The target is a Uma2 family endonuclease from Paenibacillaceae.

Target sequence (possibly a single domain): MQGGYEVYERFEIIGGIRYDLSPSPKFVHQKIIANLYLSLHNTCHQNGEILFAPMDVHFDEDNLAQPDLLFIANEHRGILRDGFVYGAPDLCAEVLSSSTGRKDKTVKKDMFQRFGVKEYWLIDPTYRTVDQFVLVDGQYQLAATLSESDVLTSPVLTCISIDLSAIFPPENAAEA

Starting minibinder: QFQFSLDDVVSWRFVRRDSDNVLLYRAKIRKGGLQLILKVLIRLNDGGYDVDYNFPATAQNRAAVDALVERILQ

Predicted starting complex, target first:
């Protein structure tokens, strides 16, 4: 027990390798995920479940992730078991940070690809962009890189229509 | 490997200043029906600059980035 309370360690396992996660995200990270949830809910709430970290996604015994946000289409609800996720969500999204950016661009992207996550979004809070990867024949193709002035749509998840200006907090807030 | 030239750059904008000598820019690139965002970190130094960017480090891409940065910095 640390400081008079229990501390839960958050971690991921990728290819059998453990990666510890920070206990708490920063303000901008939190705001982006919250705004993304609201935007997805607006057009997709009847098409699936929207979840956000912390939530364990179990791919297999060597691969465990906590995506910042995920979407499970109604036809794939069977992966929701015993209060957790066992299988590939249809969408995973990650907000980049200085400590996790390389992992999100490489080992996590590769893991999501291997297990059939249909779309993977990398959200850059510094440059205020979204890289949209779509799974085609088992491999991610970069469908677009979008800025905050664009609308994100998906050819696979057709309910998705996100005004990206709505997900990034004001530029001066990044300094906080 | 994705390769582009300065002619593929549609627009660019200032993102922010990270420090007295570090500038962040982004540029919209359109090539072959694909839209990408070039992310450029410019480190100013005495009489020049260093640059980091998010595309493969090919000679063609570096030349395009240098050409863009020189237009930005005049």
């Amino acid at each position: 027990m640390q400081g008079g309370y229990e501390v839960y360690e958050r971690f991921e396992i990728i290819g059998g390798i453990r990666y510890d996660l920070s206990p708490s995200p920063k303000f901008v990270h939190q705001k982006i995920i919250a705004n993304l949830y609201l935007s997805l809910h607006n057009t997709c709430h009847q098409n699936g479940e929207i979840l956000f970290a912390p939530m364990d996604v179990h791919f297999d015994e060597d691969n465990l992730a906590q995506p910042d946000l995920l979407f499970i289409a109604n036809e794939h609800r069977g992966i929701l078991r015993d209060g957790f996720v066992y299988g590939a969500p249809d969408l995973c999204a990650e907000v980049l940070s200085s400590s996790t950016g390389r992992k999100d661009k490489t080992v996590k992207k590769d893991m999501f690809q291997r297990f059939g996550v249909k779309e993977y979004w990398l959200i850059d809070p510094t440059y205020r962009t979204v890289d949209q990867f779509v799974l085609v024949d088992g491999q991610y193709q970069l469908a677009a890189t979008l800025s905050e002035s664009d609308v994100l749509t998906s050819p696979v998840l057709t309910c998705i229509s996100i005004d990206l200006s709505a997900i990034f907090p004001p530029e001066n807030a990044a300094e906080a | 490997q994705f390769q582009f030239s300065l002619d593929d750059v549609v627009s660019w904008r200032f993102v922010r200043r990270d420090s007295d000598n570090v500038l962040l820019y982004r540029a919209k690139i359109r090539k072959g029906g694909l839209q990408l965002i070039l992310k450029v970190l410019i480190r100013l130094n005495d009489g020049g600059y260093d640059v980091d960017y998010n595309f493969p480090a090919t000679a063609q891409n570096r030349a395009a980035v240098d050409a863009l940065v020189e237009r930005i910095l005049q």

All structures and binding outcomes described here are computational predictions, not measurements.

## Trial 1

The binder mutations R13->K/L24->R score above the starting sequence, and this variant becomes the working design. On strand 1, K13 keeps arginine's salt bridges to target E148 and E171. On strand 2, L24 only packs against target Y127, whereas R24 also hydrogen-bonds to it and reaches T126. Binder R26 loses a hydrogen bond to the backbone of target R128. The added contacts at position 24 may explain the gain, but neither mutation is tested alone.

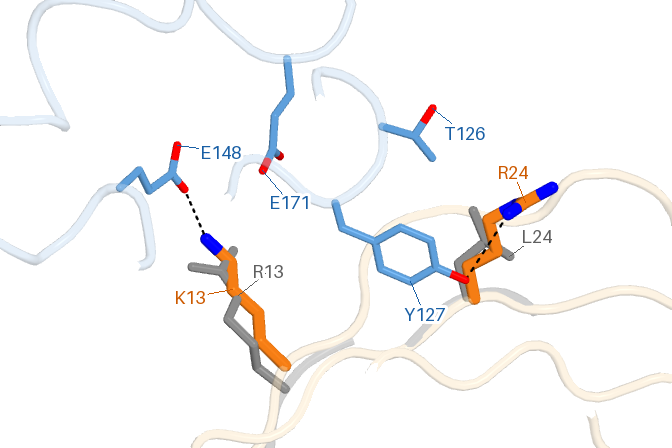
R13->K/L24->R beside target T126, Y127, E148 and E171, with old side chains in gray, new ones in orange and target residues in blue. These views use one predicted model apiece and draw its polar contacts as dashes; a bond that most other predictions lack is treated as absent in the text.

## Trial 2

I37->K/V40->L ranks far worse than the working design and yields no reliable model of the complex. On strand 3, I37 had rested against target T129 and T145, while the V40 backbone hydrogen-bonded to target Y127. Placing a charge between the two threonines is a plausible cause.

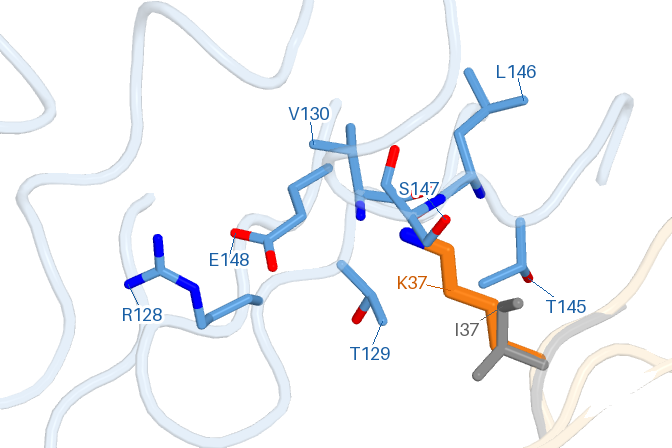
I37->K, superimposed on the working design's pose, with target R128, T129, V130 and T145 through E148.

## Trial 3

With V15->L/R24->G/K28->M, predicted affinity falls sharply, and the binder cannot be placed with confidence. Glycine removes the side chain that engaged target T126 and Y127, methionine cannot replace the salt bridge to target D150, and leucine enlarges another residue that packed against Y127. Any of these could contribute.

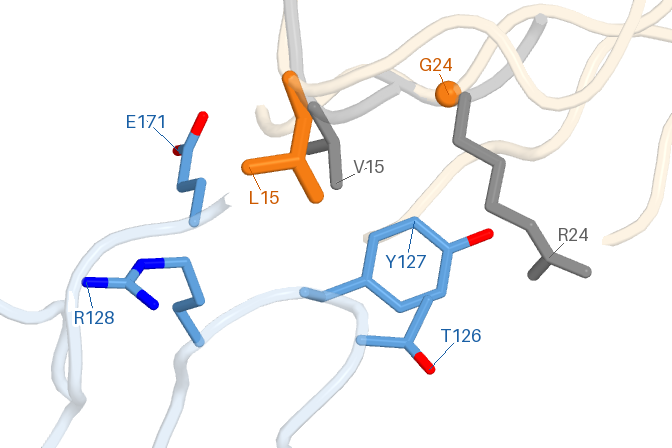
V15->L and R24->G near target T126, Y127, R128 and E171.

## Trial 4

L6->I/F14->L/Q60->A is predicted to be roughly neutral and is not retained. These positions, in a loop, strand 1 and helix 1 respectively, make no persistent target contact before or after. Elsewhere, binder R26 gains packing against target S147 but nears the like-charged R128, and binder V40 loses its backbone hydrogen bond, with little apparent net effect.

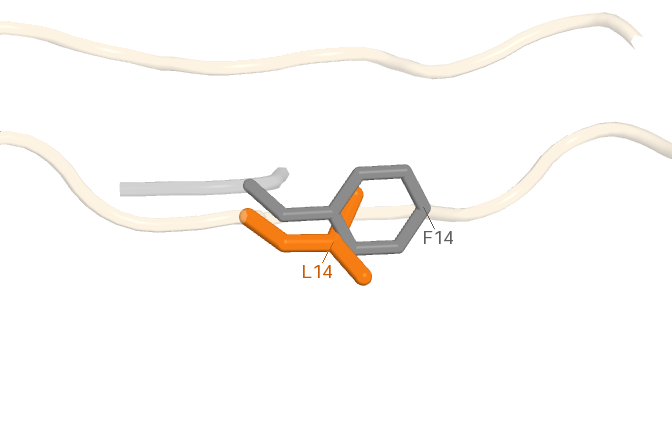
F14->L, with no target residue near enough to show.

## Trial 5

K39->R is predicted to weaken binding. The strand 3 lysine packs against target D124, Y127 and T129, forming a salt bridge with D124 and a hydrogen bond with T129. Arginine keeps both bonds and adds a salt bridge to target D131, but loses the packing on D124 and T129. Lysine's close fit appears to be worth more than an extra charge pair.

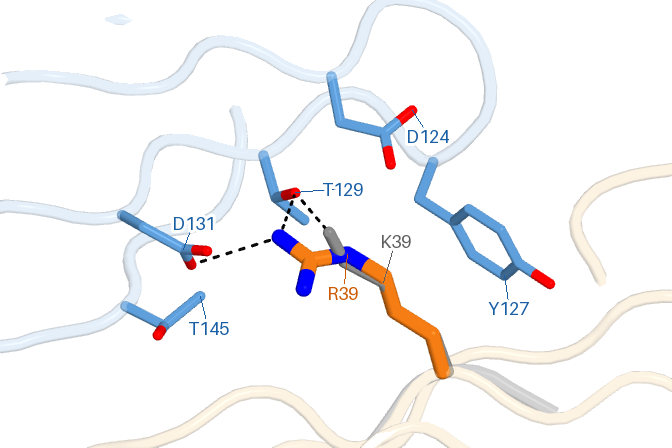
K39->R among target D124, Y127, T129, D131 and T145.

## Trial 6

Q35->T/V40->W scores below the working design. On strand 3, Q35 pairs backbone to backbone with target T145 and makes further hydrogen bonds to that backbone and to target D150. The shorter threonine only grazes A144 and T145. W40 preserves the backbone bond to target Y127, and binder R26 regains its bond to target R128, so position 35 is the likelier source of the loss.

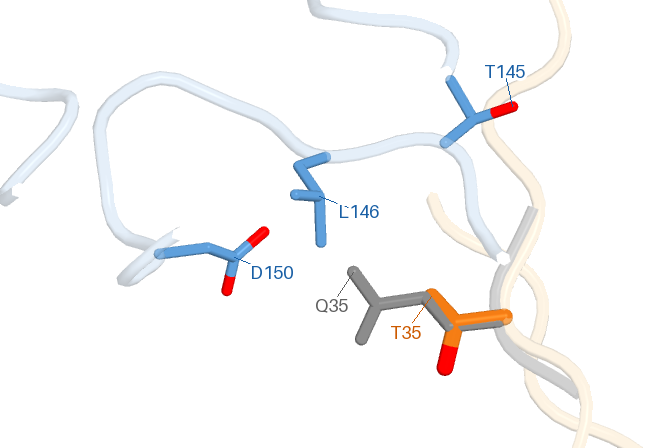
Q35->T with target T145, L146 and D150.

## Trial 7

K28->Y/L34->V is predicted to be deleterious. The salt bridge from K28 on strand 2 to target D150 disappears, as does the light contact of L34 with target L142 and A143. Neither replacement engages the target steadily, and binder R24 loses its hydrogen bond to target Y127. The missing charge pair probably matters, though it is not isolated here.

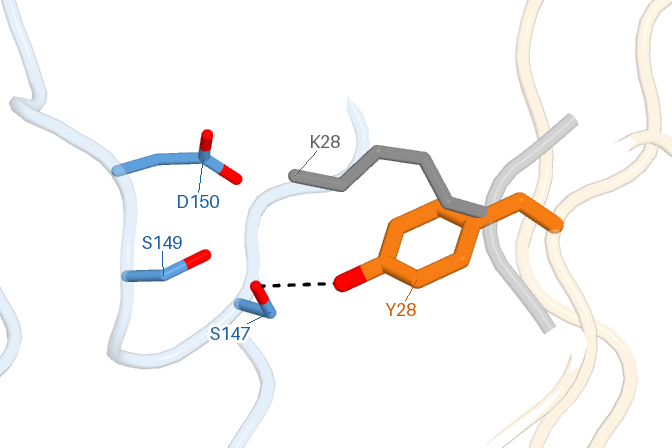
K28->Y near target S147, S149 and D150.

## Trial 8

Predicted affinity rises with V40->L, which enters the working design. Both residues hydrogen-bond to target Y127 through the backbone, so the contacts do not explain the gain. The result does implicate I37->K in trial 2, where this same leucine was the only other change.

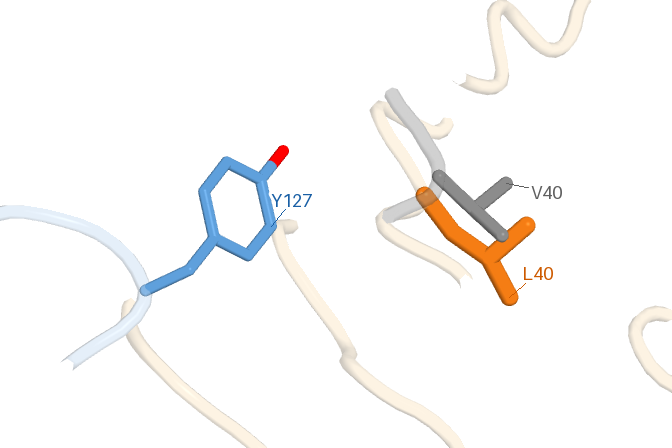
V40->L beside target Y127.

## Trial 9

Y25->W/R26->K/L41->I ranks better, and all three mutations are carried forward. On strand 2, K26 retains arginine's hydrogen bond to the backbone of target Y127 and its salt bridge to target E148, and adds packing against Y127. Binder positions 25 and 41 only brush Y127 before and after. The new packing may help, but the individual contributions are unresolved.

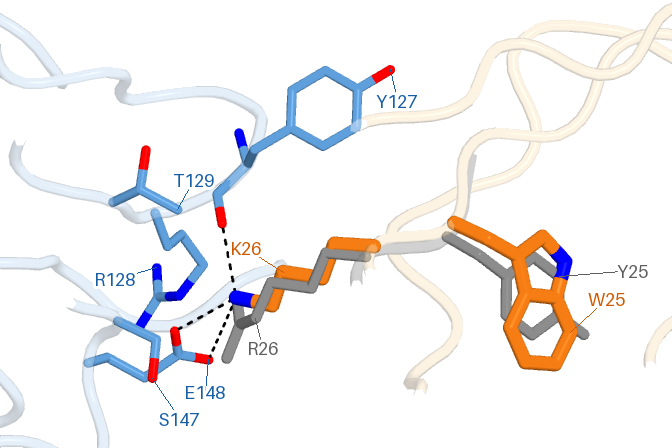
Y25->W and R26->K with target Y127, R128, T129, S147 and E148.

## Trial 10

K39->L/L40->M/I41->L scores far below the updated working design. L39 still lies against target Y127, but loses the salt bridge to D124 and all contact with T129. Contacts at binder positions 40 and 41 are unchanged, and I37 gains packing against target L146. The decline most likely reflects a nonpolar side chain at a site that offers polar partners.

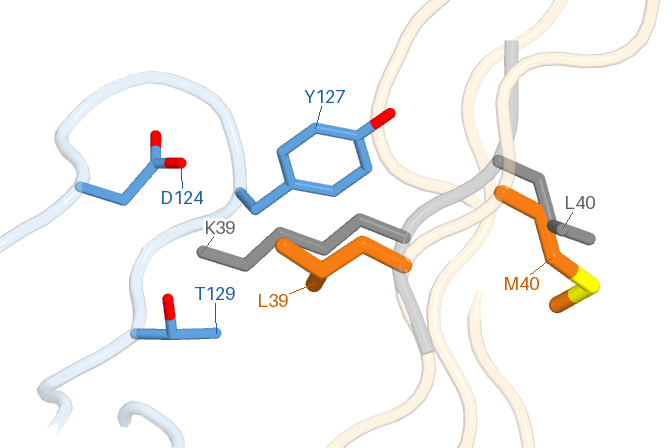
K39->L and L40->M near target D124, Y127 and T129.

## Trial 11

V15->Q/Q35->Y/K39->E is predicted to be strongly deleterious, and no dependable binding geometry emerges. Glutamate would put a negative charge beside target D124, where lysine formed a salt bridge. Tyrosine may also disrupt the bonds from Q35 to target T145 and D150, and glutamine may pack less well than V15 against target T126 and Y127.

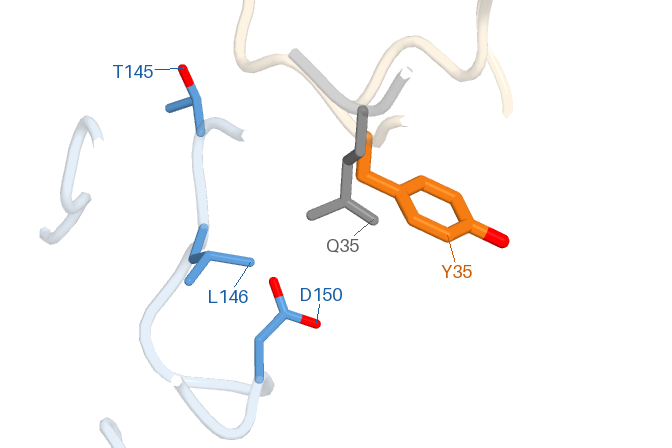
Q35->Y, overlaid on the working design's pose, with target T145, L146 and D150.

## Trial 12

L34->I/I37->L ranks far worse. Binder position 34 stays peripheral, its faint contact with target L142, A143 and A144 narrowing to A143, and L37 still packs against target T129 and T145. These small differences do not account for so large a drop. Side-chain branching on strand 3 may matter at either position.

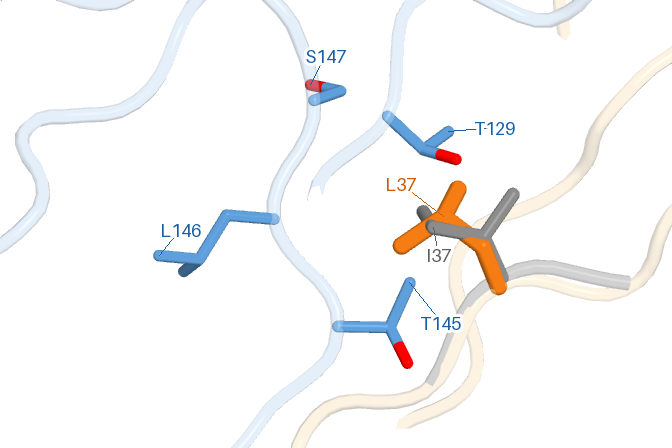
I37->L with target T129, T145, L146 and S147.

## Trial 13

R24->V is predicted to weaken binding greatly. Valine keeps packing against target Y127 but loses the hydrogen bond to it and the contact with T126. Binder V15 also stops packing against Y127, and L40 loses its backbone bond there. This single mutation suggests that the long, polar arginine helps hold several contacts around the tyrosine in place.

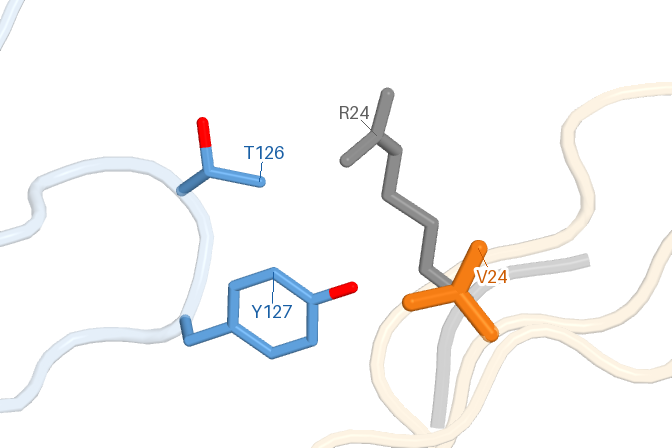
R24->V beside target T126 and Y127.

## Trial 14

Predicted affinity falls steeply with I37->V/K39->R/L40->F. V37 still meets target T129 and T145, but R39 pairs with target D131 instead of D124, and F40 lacks the backbone bond to target Y127. Binder R24 also loses contact with target T126, and Q35 loses a hydrogen bond to the T145 backbone. Together, the mutations appear to seat strand 3 less well.

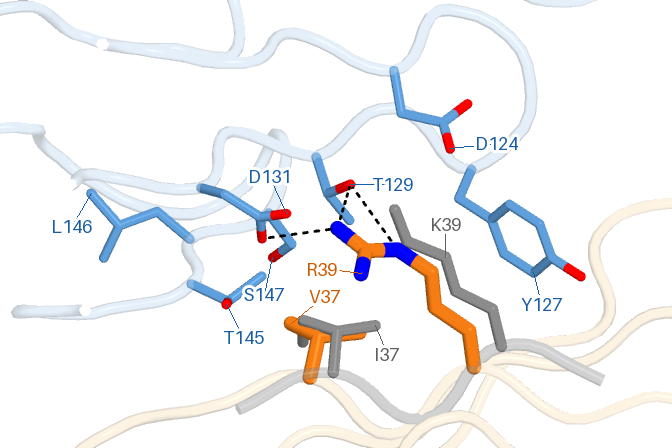
I37->V and K39->R among target D124, Y127, T129, D131 and T145 through S147.

## Trial 15

W25->F/R62->E scores below the working design. Either aromatic residue at position 25 only skims target Y127, and position 62, on helix 1, has no lasting target contact. Binder R24 loses its packing against target T126, which hints at an indirect effect, but the cause is unclear.

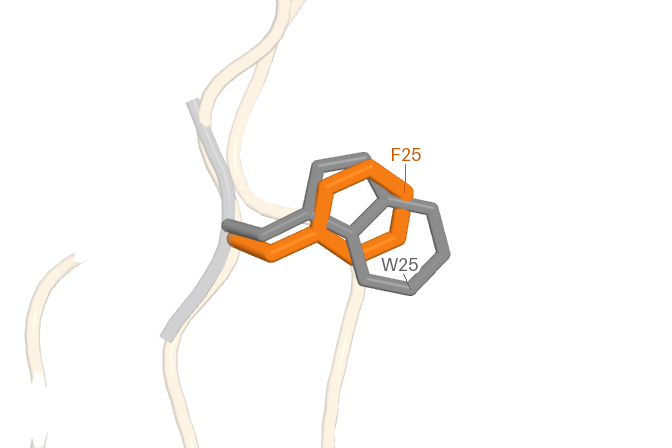
W25->F, with no target residue close enough to appear.

## Trial 16

L34->Y/K39->N ranks far worse, and the bound arrangement is uncertain. Asparagine is shorter than lysine and uncharged, so it cannot supply the salt bridge to target D124. A bulky tyrosine near target L142, A143 and A144 may add to the penalty.

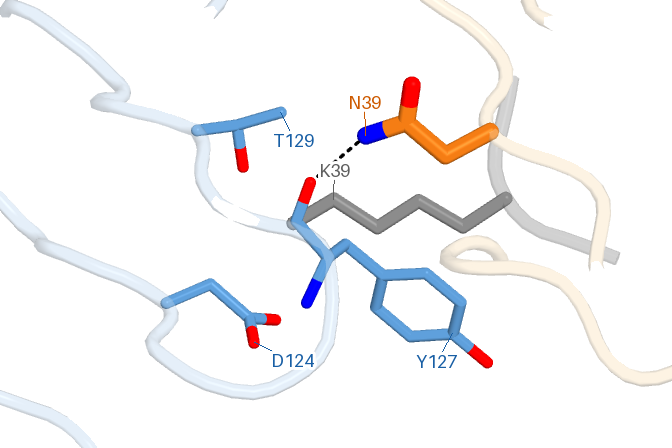
K39->N with target D124, Y127 and T129.

## Final design and target preferences

The best design comes from trial 9. It carries R13->K/L24->R/Y25->W/R26->K/V40->L/L41->I, ranks far better than the start and has a confidently predicted interface.

Final sequence: QFQFSLDDVVSWKFVRRDSDNVLRWKAKIRKGGLQLILKLIIRLNDGGYDVDYNFPATAQNRAAVDALVERILQ

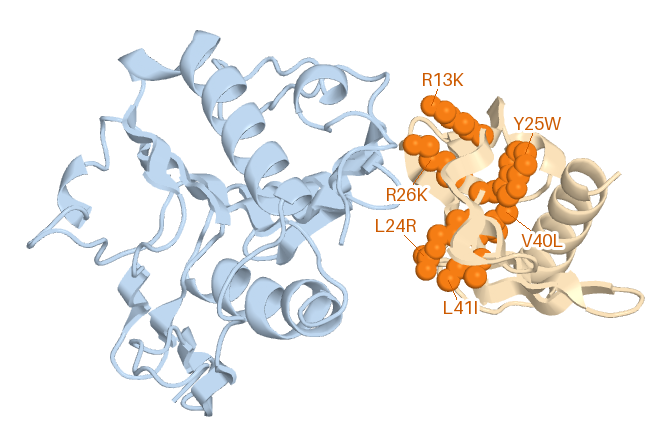
The whole final complex, with the target in pale blue, the binder in pale orange and side chains that differ from the start as orange spheres.

The predictions favor a binder whose strand 3 pairs with the target strand at T145. Along it, Q35 supplies hydrogen bonds, L36 packs against target L142, and I37 lies against target T129 and T145. Lysine is preferred at position 39, where it fits against target D124 and T129, and leucine outranks valine at position 40.

Target Y127 is the other focus, surrounded by binder V15, R24, K26, K39 and the L40 backbone. Here position 24 favors a long side chain that can both pack and hydrogen-bond. Basic binder residues also meet the target's acidic loops: K13 pairs with E148 and E171, R16 with E175, K26 with E148, and K28 with D150.

The predictions argue most directly against shortening R24 or replacing K39, even with arginine. Combined mutations also caution against placing a charge or a differently shaped side chain at position 37, giving up the hydrogen bonds of Q35, or removing the positive charge at position 28.